Student: The target is small ribosomal subunit protein bS18 from Actinomycetes.

Target sequence: MPPRRTDRKPAKNRPNPLDPAITYIDYKDTDLLRKFISDRGKIRSRRVTRVTAQQQRLLTRAIKNAREMALLPYSGR

Starting nanobody: QLQLVESGGGLVQAGGSMRLSCAASRNSDFDGSGWHRQAPGKQRELVAKIIGGSTSYADSVKGRFTISRDNTKNTVYLQMNSLKVEDTAVYYCAALETATSEKYWGQGTQVTVSS

This is the structural model for those sequences.
């Protein structure tokens, strides 16, 4: 039976730009938040960013707060 | 539920000064406070905001108005100097509750500047 060489375990150092231990994301840190927003202003999916479900929730909350305070662009202003 | 209570409005002569206060009804992890105003027949406009330690102002009030926050009293202030008749409006405070991403508004306080 041939080995599954195309299947590899995710490594802890794969390109997830967030610290694995992060529990809080500051909405004022727009340089960080922009890393998770596409050129069209959409929040990037977890398939692209490889963040955890909890990290995605933290990012989504922070980005929404930043848009409410006009620190990031928001459609329908 | 967070409520914002404005105070300090009233009648003032042109060239005068007035300080508005906005107090939160409970302790909350809110940030992103600001003052807006709406003159008769006009849309509500941002006057000043304070986010963390950073302040910004509408061009029409720069140099005359100062926004500040007293963290010990959970209160945001708007010091208005060199008032003009054009500053006449209902002034609203606003704040963001970051845990819910909800923006809260006060009921407004009338500021009337007479010549």
């Amino acid at each position: 039976m041939p080995p599954r060489r195309t299947d590899r375990k995710p490594a802890k150092n794969r390109p997830n730009p967030l610290d694995p231990a992060i529990t809080y994301i500051d909405y004022k840190d727009t340089d960080l938040l922009r890393k998770f927003i596409s050129d069209r202003g959409k929040i990037r999916s977890r398939r692209v960013t490889r963040v955890t479900a909890q990290q995605q929730r933290l990012l989504t909350r922070a980005i929404k707060n930043a848009r409410e305070m006009a620190l990031l662009p928001y459609s329908g202003r | 539920q967070l409520q914002l209570v404005e105070s300090g409005g009233g009648l003032v002569q042109a060239g005068g000064s007035m300080r508005l206060s906005c107090a939160a009804s409970r302790n909350s992890d809110f940030d992103g406070s600001g003052w807006h105003r709406q003159a008769p027949g006009k849309q509500r406009e941002l006057v000043a905001k304070i986010i963390g330690g950073s302040t910004s102002y509408a061009d029409s009030v720069k140099g005359r108005f100062t926004i500040s926050r007293d963290n010990t009293k959970n209160t945001v202030y708007l010091q208005m100097n060199s008032l003009k008749v054009e500053d006449t409006a209902v002034y609203y405070c606003a704040a963001l509750e970051t845990a819910t991403s909800e923006k809260y508004w006060g009921q407004g306080t009338q500021v009337t500047v007479s010549s």

Tutor: All structures and outcomes here are a model's predictions, plausible but untested by experiment.

Student: The first round changes binder Ile51 to Arg and Lys103 to Glu. What happens?

Tutor: Ile51, in CDR2, rests against target Tyr27, Lys28, Met69 and Leu71; Lys103, in CDR3, grazes target Glu68. The variant ranks far worse, with no reliable pose. Charge probably suits Ile51's largely hydrophobic patch poorly.

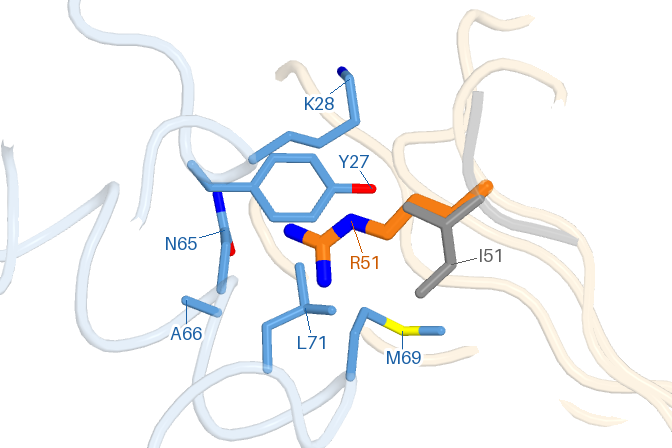
Ile51 to Arg overlaid on the parent pose, old side chain gray, new orange, and target residues including Met69 blue. Each close-up shows one of several predicted models, with close polar atoms joined by dashes; the text counts only contacts that most of the models share.

Student: And Asp31 to Glu with Ile51 to Thr?

Tutor: Asp31, in CDR1, hydrogen-bonds to target Tyr27 and forms a salt bridge with Lys28. The modelled interface deteriorates sharply, leaving placement uncertain. Glutamate may be too long, or threonine too small and polar.

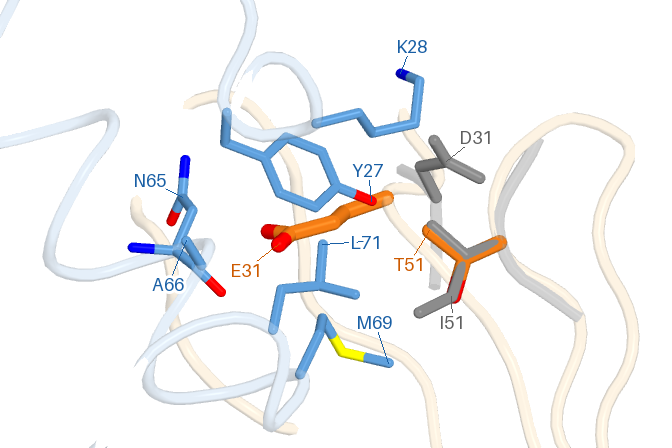
Asp31 to Glu and Ile51 to Thr, overlaid near target Tyr27 and Lys28.

Student: What about Thr98 to Ser, Thr100 to Ile and Ser101 to Asn, in CDR3?

Tutor: Thr98 contacts target Tyr27 and Asn65, while Ser101 and Thr100's backbone hydrogen-bond to target Arg61. This is a much poorer predicted binder, without a settled pose. The loop's hydrogen bonding may be disrupted.

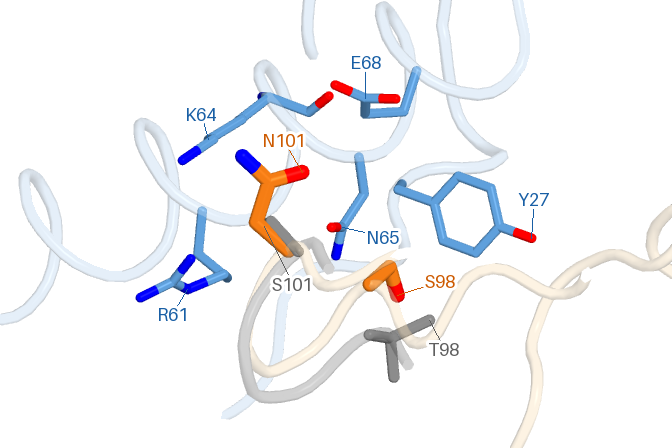
Thr98 to Ser and Ser101 to Asn, overlaid near target Arg61 and Asn65.

Student: Gly52 to Leu with Thr100 to Ser?

Tutor: Gly52, in CDR2, only brushes target Lys28. The pair ranks far worse and cannot be placed reliably. The old contacts don't explain why.

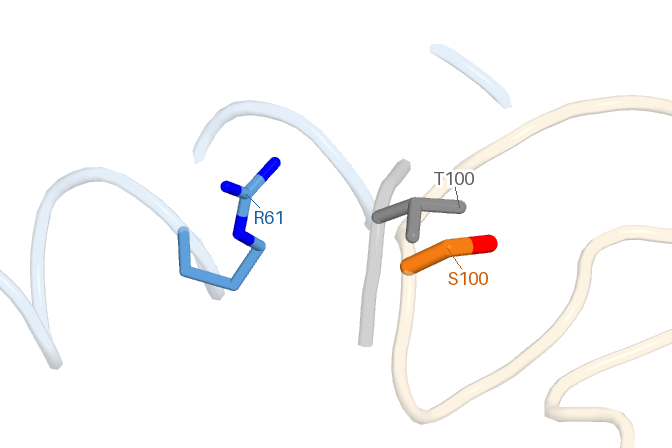
Thr100 to Ser, overlaid near target Arg61.

Student: Ser33 to Val with Gly52 to Asp?

Tutor: Ser33, in CDR1, has no steady contact, and Gly52 hardly any. The modelled interface improves, making this the parent sequence. The pose shifts: Val33 grazes target Met69, Asp52 lies against target Lys28, and binder Leu46 and Lys49 settle onto Met69, while Ile51 and Thr98 leave target Tyr27. An acid near lysine, or better coverage of methionine, may help.

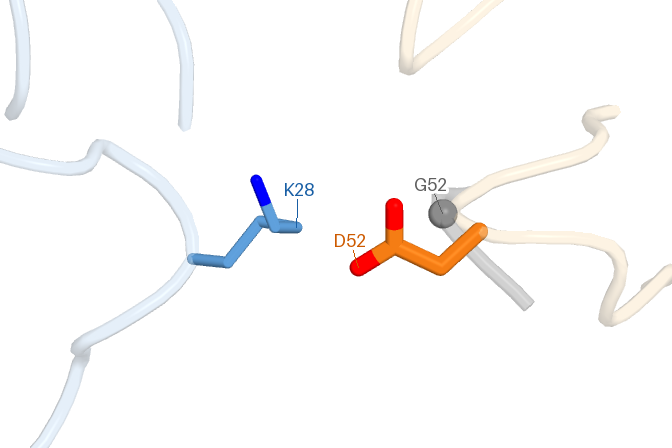
Gly52 to Asp beside target Lys28.

Student: How about Asp31 to Asn, Ala99 to Gly and Lys103 to Met?

Tutor: Asp31 pairs with target Lys28, Ala99 skims target Tyr24, and Lys103 now contacts target Asn65 and pairs with Glu68. The combination is predicted to stabilize the complex and is carried forward. Both salt bridges go, but Asp52 takes over the one to Lys28. Met103 spreads across target Asn65, Glu68 and Met69, and binder Trp105 meets Glu68. The added packing plausibly helps, though no edit is isolated.

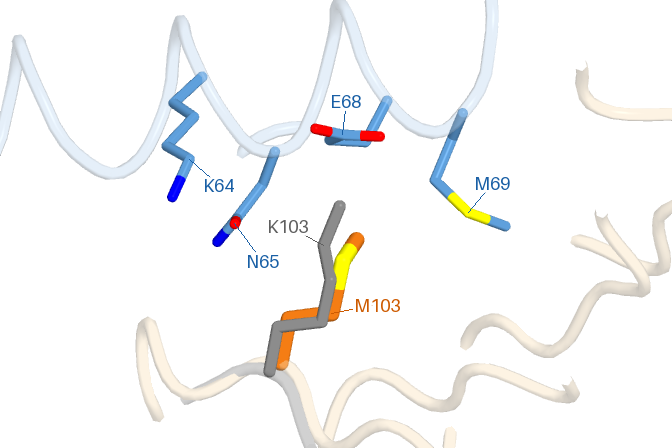
Lys103 to Met beside target Asn65, Glu68 and Met69.

Student: Ile51 to Val, Leu96 to Gln and Met103 to Val?

Tutor: All three touch target Met69, and Leu96, in CDR3, also meets target Tyr27 and Asn65. The result ranks far worse, with no dependable pose. Shorter or more polar side chains probably thin the hydrophobic contact.

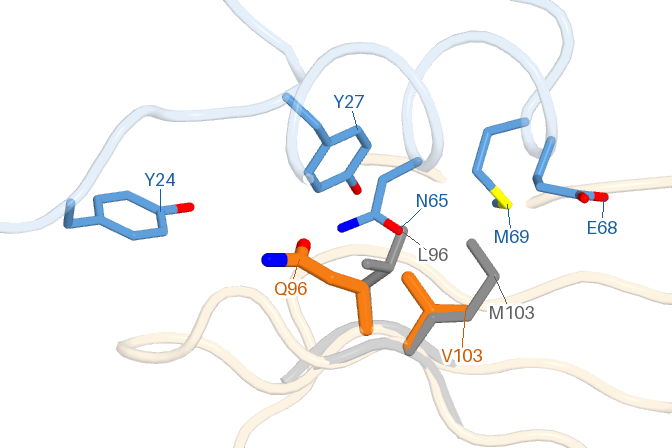
Leu96 to Gln and Met103 to Val, overlaid near target Asn65 and Met69.

Student: What comes of Ile51 to Met, Ser101 to Leu and Met103 to Lys?

Tutor: Ile51 and Met103 share target Met69; Ser101 sits against target Arg61, its backbone bonding to Asn65. The modelled interface deteriorates badly, and new contacts are uncertain. Lys103 is tolerated in earlier parents, so poor fit at 51 or 101 may contribute.

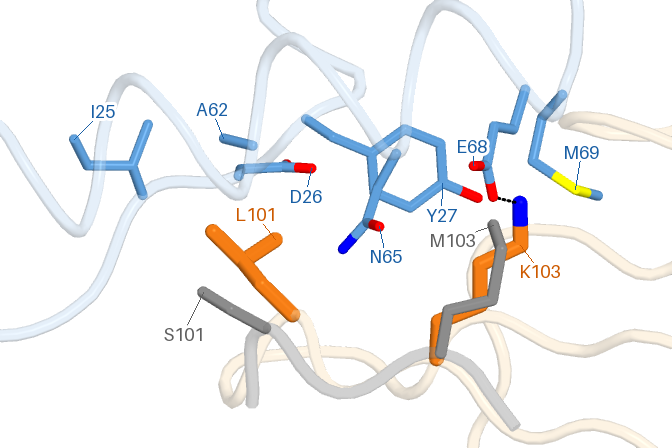
Ser101 to Leu and Met103 to Lys, with target Asn65 and Glu68.

Student: Leu96 to Ile, Gly99 to Trp and Glu102 to Tyr?

Tutor: Leu96 touches target Tyr27, Asn65 and Met69, whereas Gly99 and Glu102 just skim target Tyr24 and Arg61, respectively. The ranking is essentially unchanged, and the parent sequence stays. Ile96 keeps the same partners, Trp99 finds no steady one, and Tyr102 remains marginal. A similar hydrophobe apparently serves at 96.

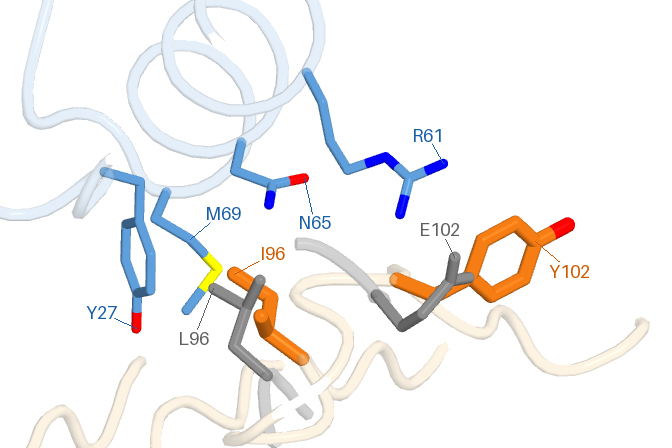
Leu96 to Ile and Glu102 to Tyr, with target Tyr27, Arg61 and Asn65.

Student: Asn31 to Asp with Thr100 to Lys?

Tutor: Asn31 hydrogen-bonds to target Tyr27, and Thr100 now grazes target Tyr24. This is a better predicted binder and becomes the parent sequence. Asp31 keeps that bond and reclaims the target Lys28 salt bridge from Asp52, despite nearby target Asp26. Binder Gly32 adds a backbone hydrogen bond to Tyr27. Lys100 remains peripheral, so CDR1 may explain the gain, although the edits aren't separated.

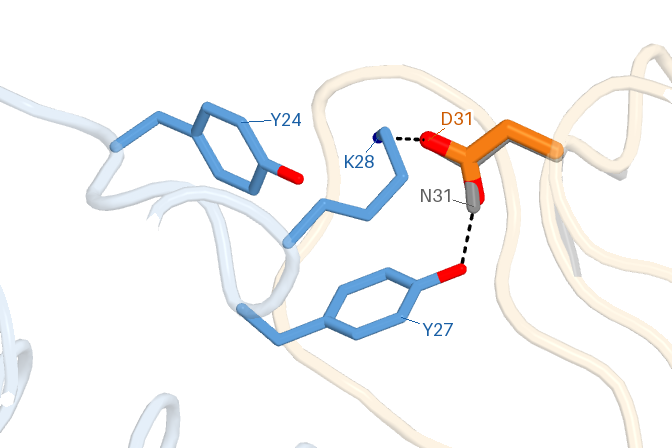
Asn31 to Asp beside target Tyr27 and Lys28.

Student: And Ile51 to Val with Met103 to Arg?

Tutor: Both original residues press against target Met69. The edits are predicted to destabilize the complex greatly, leaving no clear pose. Valine may underfill its site, and arginine may fit poorly despite nearby target Glu68.

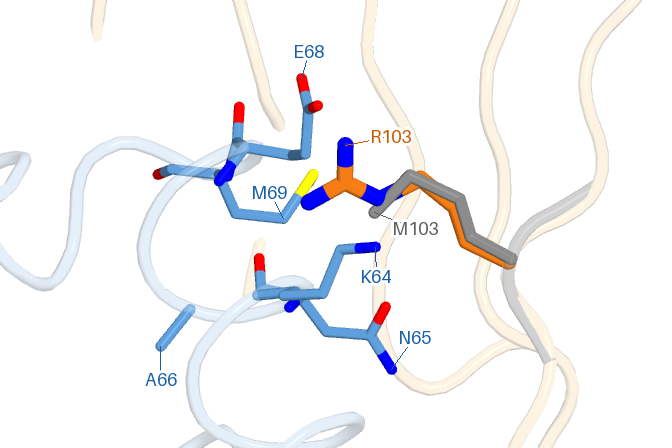
Met103 to Arg, overlaid near target Glu68 and Met69.

Student: Lys100 to Ser with Met103 to Val?

Tutor: Lys100 hardly reaches target Tyr24, while Met103 lies along the target helix. The variant ranks far worse and lacks a convincing pose. Valine may lack methionine's reach, though Ser100 also appears in the fourth round's loss.

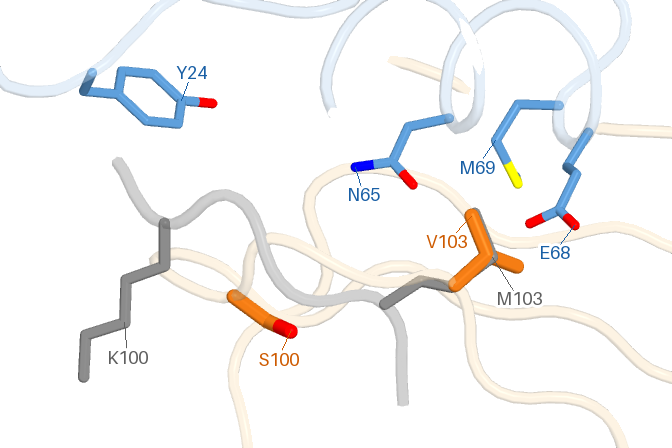
Lys100 to Ser and Met103 to Val, with target Tyr24 and Met69.

Student: What about Ser28 to Val, Asp31 to Asn and Met103 to Val?

Tutor: Binder Ser28 has no steady partner; Asp31 holds target Tyr27 and Lys28, and Met103 the helix. The modelled interface deteriorates severely, with placement unresolved. Asn31 is tolerated earlier, so suspicion falls more on the recurring Val103.

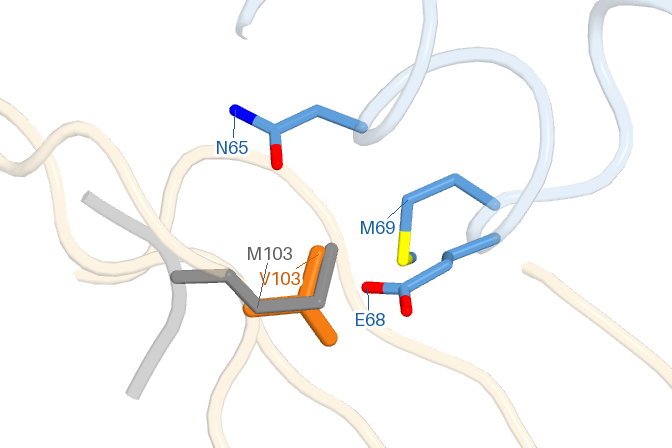
Met103 to Val with target Asn65, Glu68 and Met69.

Student: Ile51 to Val, Asp52 to Tyr and Gly99 to Asn?

Tutor: Ile51 and Asp52 both lean on target Lys28, and Gly99 brushes target Tyr24. A far poorer predicted binder results, with no trustworthy pose. Losing packing and negative charge beside Lys28 could account for it.

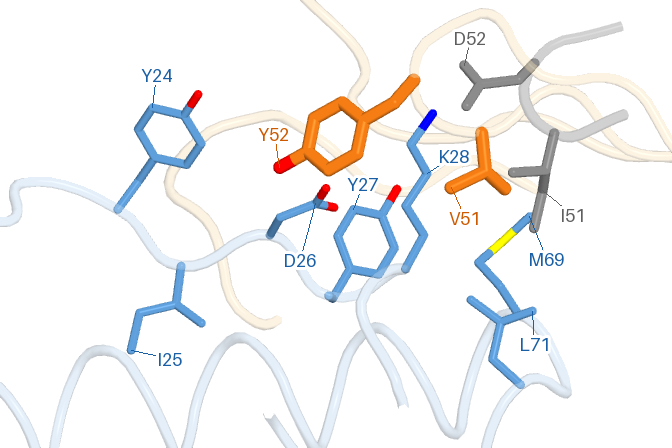
Ile51 to Val and Asp52 to Tyr, with target Lys28 and Leu71.

Student: Ile51 to Trp, Gly99 to Leu and Lys100 to Leu?

Tutor: Ile51 nestles among target Lys28, Met69 and Leu71; the others skim target Tyr24. This ranks far worse, and its contacts are unclear. Tryptophan is hydrophobic but perhaps too bulky.

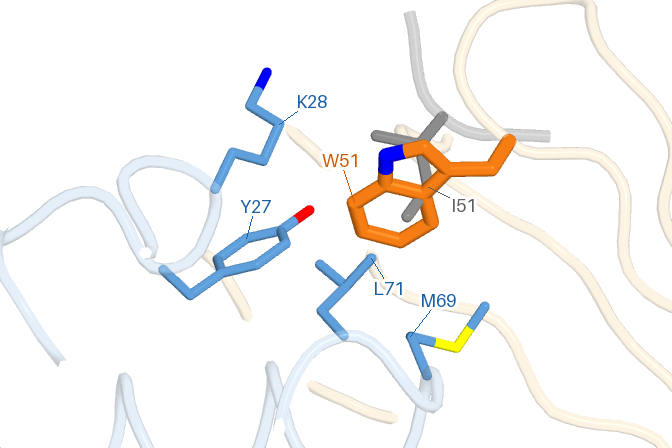
Ile51 to Trp with target Lys28, Met69 and Leu71.

Student: How do Leu96 to Arg and Glu102 to Leu fare?

Tutor: Leu96 now contacts target Tyr27 and Asn65, while Glu102 scarcely meets target Arg61. The pair is predicted to destabilize the complex strongly, and no firm pose emerges. Burying a charge at 96 is probably costly.

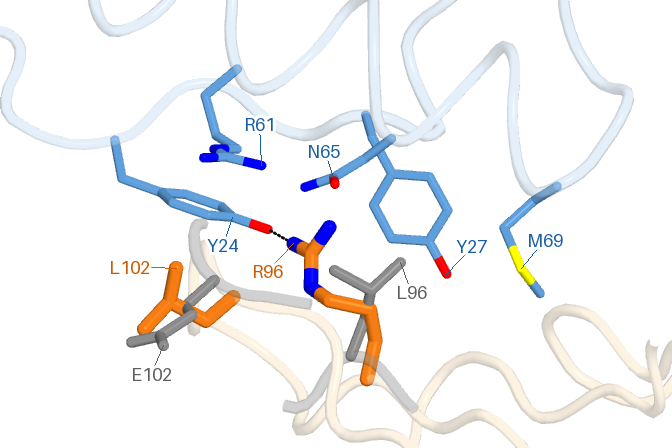
Leu96 to Arg and Glu102 to Leu, with target Tyr27, Arg61 and Asn65.

Student: Asp31 to Asn, Gly32 to Ile and Gly99 to Asp?

Tutor: Asp31 and Gly32's backbone hydrogen-bond to target Tyr27; Gly99 grazes target Tyr24. The variant ranks far worse, without a reliable placement. Isoleucine may crowd the loop where glycine allows a close approach.

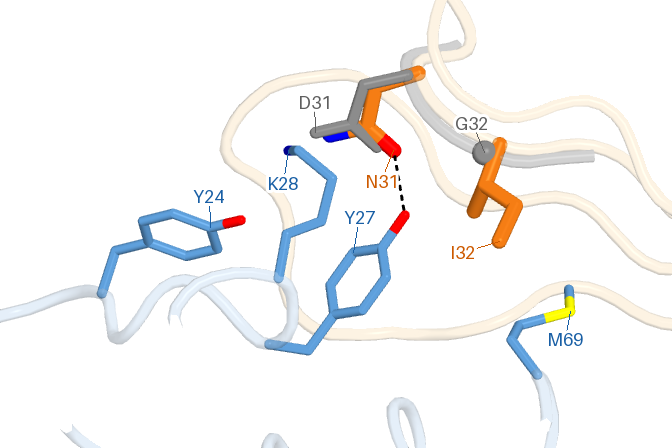
Asp31 to Asn and Gly32 to Ile, with target Tyr27 and Lys28.

Student: Which design is best overall?

Tutor: The tenth round's, carrying Ser33 to Val, Gly52 to Asp, Ala99 to Gly, Thr100 to Lys and Lys103 to Met. It ranks far better than the start, with moderate confidence in its predicted interface.

Its sequence: QLQLVESGGGLVQAGGSMRLSCAASRNSDFDGVGWHRQAPGKQRELVAKIIDGSTSYADSVKGRFTISRDNTKNTVYLQMNSLKVEDTAVYYCAALETGKSEMYWGQGTQVTVSS

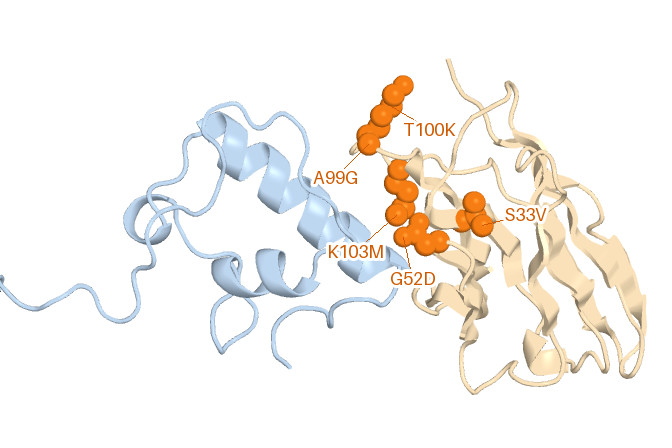
The final complex, target pale blue and binder pale orange, with side chains that differ from the start as orange spheres.

Student: What does this target want from a binder?

Tutor: The predictions favor well-fitted hydrophobic side chains around target Met69 and Asn65: isoleucine at binder position 51, methionine at 103, and leucine or isoleucine at 96, supported by Leu46 and Lys49. They favor aspartates at 31 and 52 near target Lys28, Gly32 bonding to target Tyr27, and a small Ser101 beside target Arg61. Framework Arg44 and Trp105 engage target Glu68.

They disfavor resizing Ile51, putting polar side chains at 51 or 96, and making 103 short or charged. Since edits always come in combinations, each preference remains an inference.